The target is a glutathione S-transferase domain-containing protein from Gammaproteobacteria.

Target sequence: MAEDAFRARAYIKEGCPFSFKYLVFMAEAKLLDEVEIVRVRDGTREYEATKQELGRHLGKPASFPAVEVEPSRYLTDSDRVIEHFARRHDLRPDDMPVLSLYKATIFPQLLKHHKEKTARQA

Starting nanobody, numbered sequentially along the chain: EVQLQESGGGLVQAGGSLRLSCAASGSISDAISSGWYRQAPGKQREVVAVIYRGGSTAYVDSVKGRFTISRDNAKNTVYLQMNSLKPEDTAVYYCNVRPPGNGGEDEWGKGTLVTVSS

Predicted structure:
């Protein structure tokens, strides 16, 4: 039996608005079959090990989403990763209504809420 | 469901060229990717070349500069031009098409044998 075709591997941090931005793009574009999703959760040993390994490949501290777009070639930053796949598939992210709505409305609210929660330091 | 038929394999001397064709039974213009994979005796199947919906391409390092993937959407056909062939290129070559989707499966051809003699 032949092995499966190559898949980009996408590392997705649970609860992360930036990781979710990437997922919204890929799902709306019907590109989720191009990638293997690896979900990681802050506060676990798996997350810390994954972050360390990705940092070695990236040459800098890892951030999420991080995607192995080709063997041994990693990209991070949600907008950079989205642009990479958009170019690959001749798509215009600005023309995608679900992604555009998330970015314009929900994403800023998630970032604002996070800042408000952490501002309660005594 | 798209069916794939490879052709163009055969025996060729080292340094020679072959052109593989993969004819699809339906449209492949919106596929996530179309590509060529190969399996040498005793080895696992490996990617050789991929062309994405937007026309960008990727190659395994061992074939860069020697192989060229291309696609003709009007003919529903994907090509692999193989130049400067080496004995290590000997393998069964498979066509693959990945349709757009969020939970679908790839389509595979049955393969065509390429033998490169020294």
């Amino acid at each position: 039996m032949a092995e499966d075709a190559f898949r980009a591997r996408a590392y997705i941090k649970e609860g992360c608005p930036f990781s979710f931005k990437y997922l919204v793009f890929m799902a709306e574009a019907k590109l989720l079959d191009e990638v293997e999703i690896v979900r990681v959760r802050d506060g676990t040993r798996e997350y810390e090990a994954t972050k360390q390994e990705l940092g070695r490949h990236l040459g800098k501290p890892a951030s999420f989403p991080a995607v192995e777009v080709e063997p041994s070639r990693y990209l991070t930053d949600s907008d950079r990763v989205i642009e990479h796949f958009a170019r690959r598939h001749d798509l215009r992210p600005d023309d995608m209504p679900v992604l555009s709505l998330y970015k314009a409305t929900i994403f800023p609210q998630l970032l604002k809420h996070h800042k408000e929660k952490t501002a309660r330091q005594a | 469901e798209v069916q794939l038929q490879e052709s163009g394999g055969g025996l060729v001397q080292a340094g020679g060229s072959l052109r593989l064709s993969c004819a699809a039974s339906g449209s492949i213009s919106d596929a996530i990717s179309s590509g060529w994979y190969r399996q040498a005796p005793g080895k696992q199947r490996e990617v050789v070349a991929v062309i994405y919906r937007g026309g960008s391409t990727a190659y395994v390092d061992s074939v860069k500069g020697r192989f060229t993937i291309s696609r003709d959407n009007a003919k529903n056909t994907v090509y692999l031009q193989m130049n400067s062939l080496k004995p290590e290129d000997t393998a069964v070559y498979y066509c693959n098409v990945r349709p757009p989707g969020n939970g679908g499966e790839d389509e595979w051809g049955k393969g065509t044998l390429v033998t490169v003699s020294s």

All structures and binding outcomes here are computational predictions, and none has been measured.

## Step 1: position 104

What does arginine in place of the binder's Gly104, in CDR3, do? The variant is far inferior by the score, so the starting design stands. Glycine's backbone makes a hydrogen bond to the target's Asp33. Arginine might seem a natural partner for that acid, but the variant cannot be placed reliably on the target.

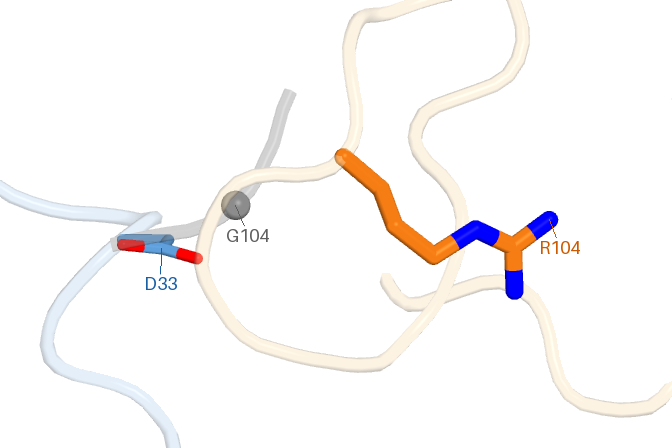
Arginine in place of Gly104 beside the target's Asp33, with the old side chain gray, the new one orange and target residues blue. These views use one predicted model apiece and draw its polar contacts as dashes; the text follows the consensus of the predictions, so the two can differ.

## Step 2: position 106

How does serine in place of the binder's Asp106 fare? By the score it is inferior, and it is dropped. This CDR3 aspartate only grazes the target's Ala5, too little contact to explain why the binding pose becomes uncertain with serine.

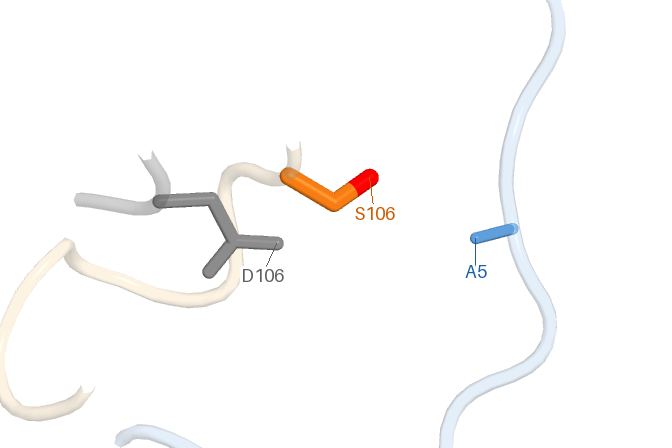
Serine in place of Asp106, with the target's Ala5.

## Step 3: CDR2 and CDR3

What if the binder takes phenylalanine in place of both Tyr52 and Ser56, lysine in place of Arg98 and glycine in place of Pro99? The combination is far inferior to the start and is discarded. Tyr52 rests against the target's Arg88 and His89, while Arg98 hydrogen-bonds to the backbone of its Phe6 and lies against Asp33. Ser56 and Pro99 merely brush Arg88 and Asp33, respectively. No dependable pose emerges, and no single change can be blamed.

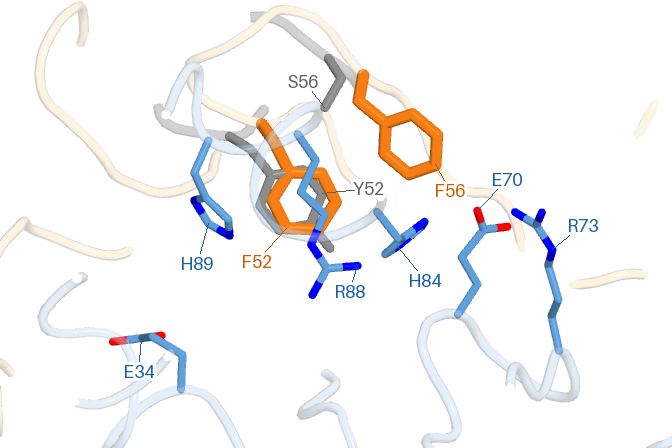
Phenylalanine in place of Tyr52 and Ser56, with target residues including Glu70, Arg88 and His89.

## Step 4: position 52

What comes of tryptophan in place of the binder's Tyr52? The score rates it far inferior, and tyrosine stays. A larger ring could in principle cover more of the target's helical Arg88 and His89, but the model finds no convincing pose, leaving the cause unclear.

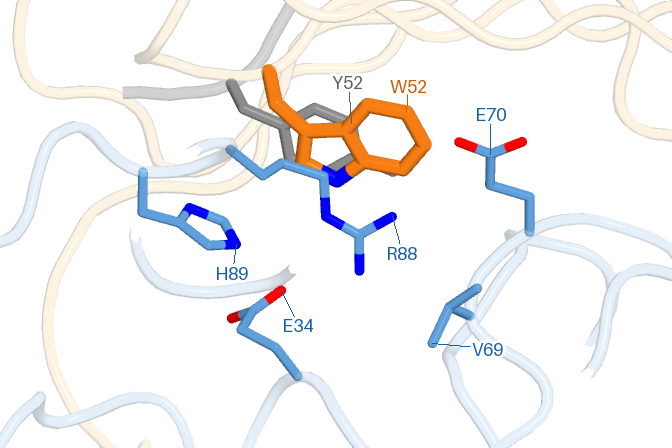
Tryptophan in place of Tyr52, with target residues including Glu34, Arg88 and His89.

## Step 5: position 32

How about methionine in place of the binder's Ile32, in CDR1? This change is far inferior by the score and is not kept. Isoleucine nestles against the target's Leu31, Asp33, Glu34 and His89. Methionine is also hydrophobic, though unbranched and more flexible, and its contacts cannot be read because the pose is uncertain.

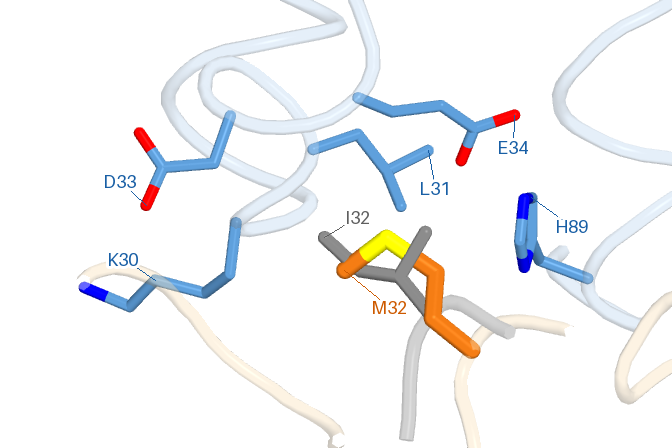
Methionine in place of Ile32, with target residues including Leu31, Asp33, Glu34 and His89.

## Step 6: position 52

What happens with glutamate in place of the binder's Tyr52? The result is far inferior, leaving the start as the best design so far. An acid could pair with the target's Arg88, but it gives up the ring that lies against Arg88 and His89. No reliable pose results, suggesting that opposite charge cannot replace that packing.

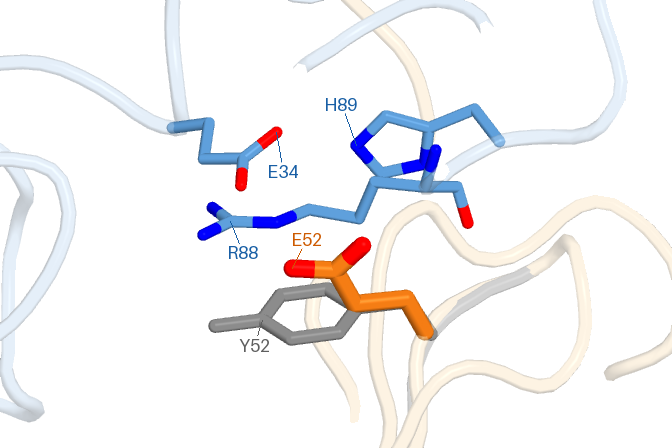
Glutamate in place of Tyr52, laid onto the earlier design's pose, with the target's Glu34, Arg88 and His89.

## Step 7: position 103

What is the effect of threonine in place of the binder's Gly103? It is inferior by the score, so glycine remains. The glycine backbone hydrogen-bonds to the target's Asp33. Branched threonine may restrict the loop shape that allows this bond, though the variant's pose is too uncertain to tell.

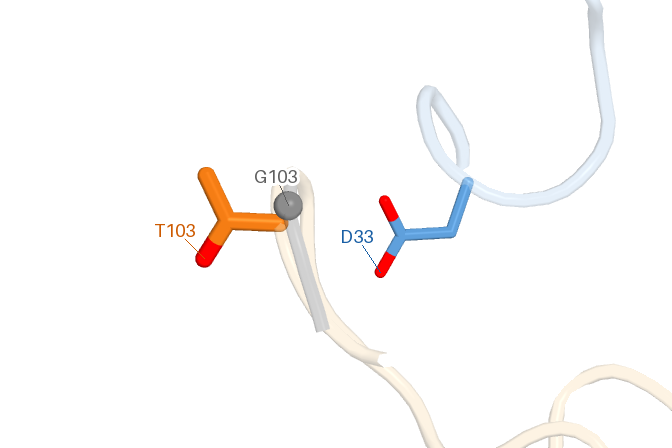
Threonine in place of Gly103, with the target's Asp33.

## Step 8: CDR2 and CDR3

What if the binder has tryptophan in place of Tyr52, leucine in place of Ala58, arginine in place of Gly104 and lysine in place of Glu105? The set is superior by the score and becomes the best design so far.

Trp52 keeps the contacts with the target's Arg88 and His89 and also reaches Phe6. Leu58 lies against the target's Phe6 and Glu70, where alanine has no steady contact. Arg104 only skims Asp33, without glycine's hydrogen bond, and position 105 has no steady contact before or after. Elsewhere, the binder's Arg98 gains a salt bridge to the target's Glu34, while Ile32 loses its packing against Asp33, Arg53 its packing against His89, and Gly101 its backbone bond to Lys30.

Hydrophobic cover for Phe6 is a plausible benefit, but no change can take sole credit. Trp52 and Arg104 are each far inferior alone, so context matters.

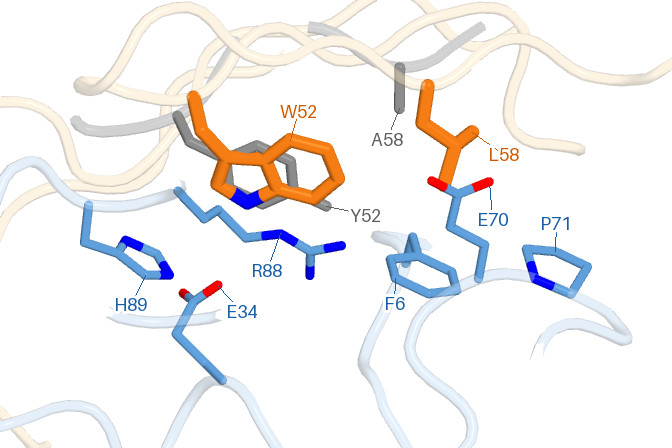
Tryptophan in place of Tyr52 and leucine in place of Ala58, with target residues including Phe6, Glu70, Arg88 and His89.

## Step 9: CDR2 and CDR3

How does the binder fare with glutamate in place of Arg53, glycine in place of Leu58, arginine in place of Asn96 and glutamine in place of Asn102? It is far inferior to the step 8 design, which is retained. Glycine removes the side chain that meets the target's Phe6 and Glu70. The other replaced residues touch the target only lightly: Arg53 at Arg88 and His89, Asn96 at Ala5, and Asn102 along Lys30 to Asp33. Losing leucine may matter, but the changes come together and yield no trustworthy pose.

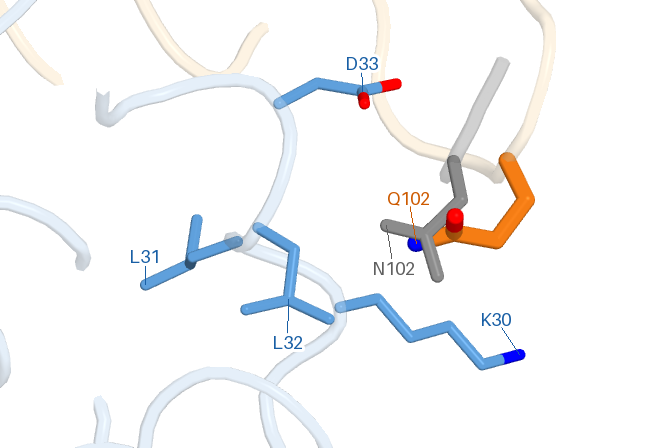
Glutamine in place of Asn102, laid onto the earlier design's pose, with the target's Lys30, Leu31, Leu32 and Asp33.

## Step 10: position 102

What does aspartate in place of the binder's Asn102 do? The score ranks it inferior, and it is set aside. The neutral amide grazes the target's Lys30 to Asp33, whereas aspartate puts a negative charge close to Asp33, probably causing repulsion. The binder's Trp52 also loses its contact with the target's Phe6.

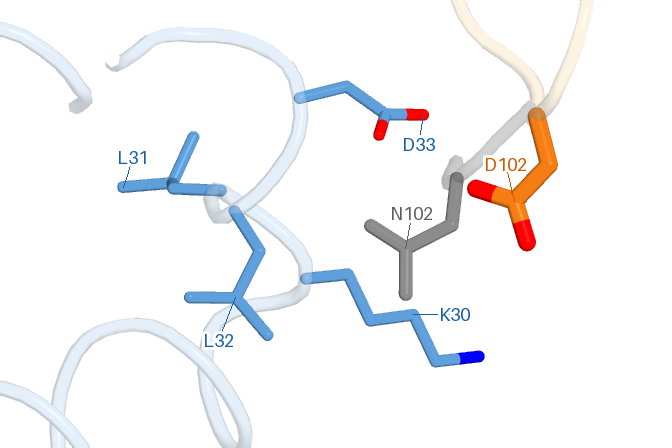
Aspartate in place of Asn102, with the target's Lys30, Leu31, Leu32 and Asp33.

## Step 11: position 102

And tyrosine in place of the binder's Asn102? This variant is superior by the score and is carried forward. Light contact gives way to packing along the target's Lys30, Leu31, Leu32 and Asp33, with hydrogen bonds to the backbone of Ala27, Leu31 and Leu32. A broad, uncharged ring with a hydroxyl seems well suited to this helical surface and its available backbone groups.

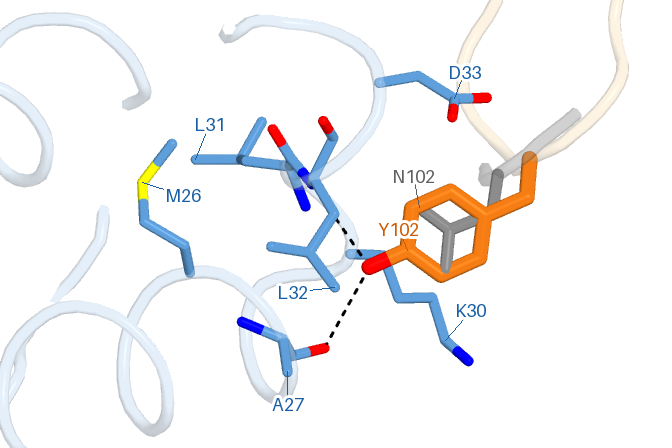
Tyrosine in place of Asn102, with target residues including Ala27 and Lys30 to Asp33.

## Step 12: position 32

What does methionine in place of the binder's Ile32 do in this background? The score is about level, so isoleucine stays. Isoleucine now packs only against the target's Glu34. Methionine adds Leu31 and His89, and the binder's Val47 meets the target's Phe6, yet these extra contacts bring no clear predicted gain.

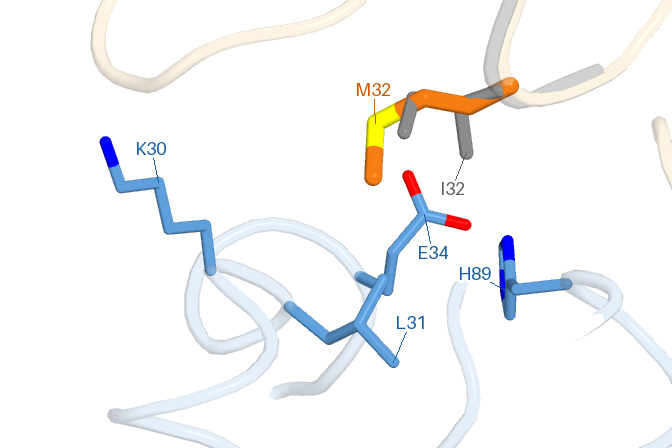
Methionine in place of Ile32, with the target's Lys30, Leu31, Glu34 and His89.

## Step 13: position 30

What follows from serine in place of the binder's Asp30? The two designs are comparable by the score, and aspartate is kept. Neither residue makes steady contact with the target from this CDR1 position, which probably explains the indifference.

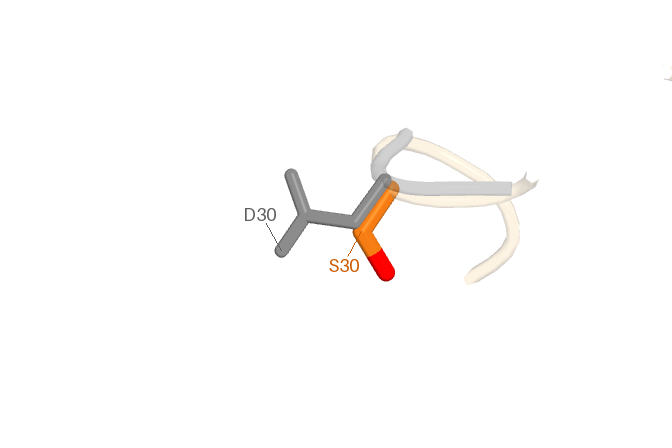
Serine in place of Asp30, with no target residue close enough to be drawn.

## Step 14: position 52

How does tyrosine in place of the binder's Trp52 compare? The reversal is inferior by the score, so tryptophan remains. Tyrosine still meets the target's Arg88 and His89 but misses Phe6, and the binder's Tyr102 loses its packing against Leu31. The larger ring appears useful here, unlike in step 4, perhaps because Leu58 now helps it enclose the target's Phe6.

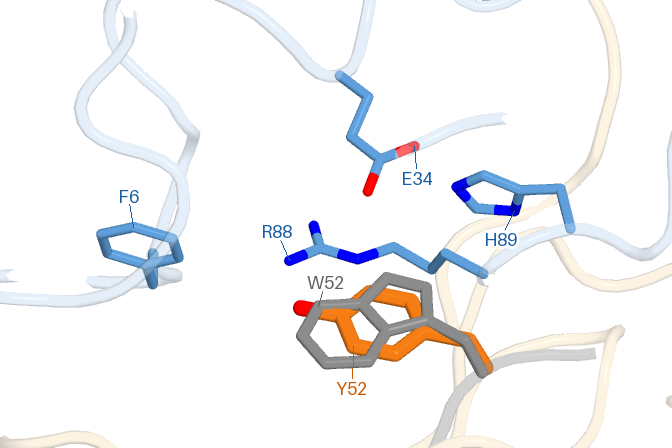
Tyrosine in place of Trp52, with the target's Phe6, Glu34, Arg88 and His89.

## Step 15: position 106

What does serine in place of the binder's Asp106 do now? In contrast to step 2, it is superior by the score and gives the best design so far. Serine brushes the target's Glu3 as well as Ala5, while the binder's Tyr102 stops packing against Leu31. Removing a negative charge near the target's acidic N-terminus may help in this background, but the contacts do not explain the opposite outcomes.

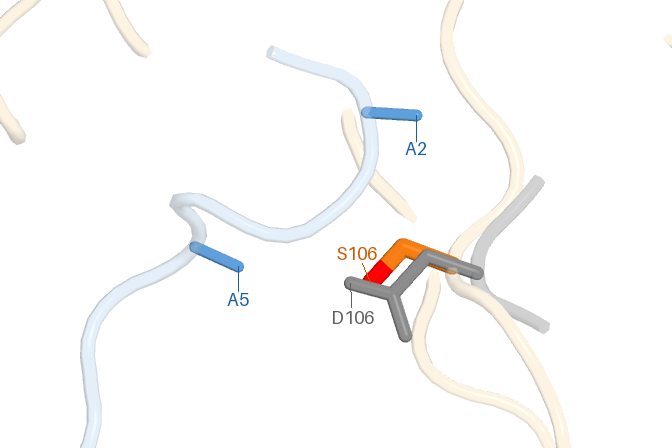
Serine in place of Asp106, with the target's Ala2 and Ala5.

## Step 16: position 58

What about aspartate in place of the binder's Leu58? By the score it is far inferior, and leucine stays. Leucine lies against the target's Phe6 and Glu70, while the variant has no credible pose. A short acid would probably cover the ring poorly and repel the glutamate.

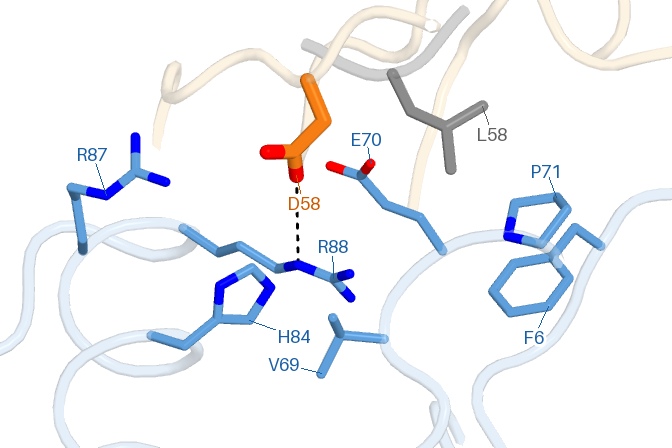
Aspartate in place of Leu58, with target residues including Phe6, Glu70 and Arg88.

## What the predictions favor

The best design overall comes from step 15. It is far superior to the start by the score, has a confidently modelled interface, and carries Trp52, Leu58, Tyr102, Arg104, Lys105 and Ser106.

Final sequence: EVQLQESGGGLVQAGGSLRLSCAASGSISDAISSGWYRQAPGKQREVVAVIWRGGSTLYVDSVKGRFTISRDNAKNTVYLQMNSLKPEDTAVYYCNVRPPGYGRKSEWGKGTLVTVSS

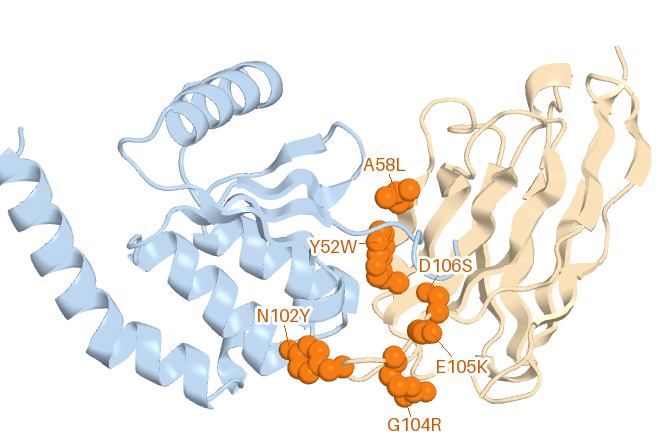
The final complex, with the target pale blue, the binder pale orange and side chains that differ from the start as orange spheres.

The predictions favor hydrophobic cover for the target's Phe6, supplied by the binder's Leu58 and by Trp52, which also spans Arg88 and His89. Along the target's Ala27 to Asp33, they favor a hydrogen-bonding aromatic residue, Tyr102, followed by Gly103, whose backbone bonds to Asp33.

The binder's Arg98 forms a salt bridge with the target's Glu34, against which Ile32 also packs, and the binder's Arg53 and Gly54 hydrogen-bond to the backbone of His89 and Arg88. From the framework, Tyr37 and Trp108 rest on the target's Ala5, Tyr37 bonds to the Phe6 backbone, and Arg45 pairs with Asp4.

The predictions disfavor acids at binder positions 52, 58 and 102, and threonine at 103. Trp52 and Ser106 help only in the later background, so each change is best judged alongside the others.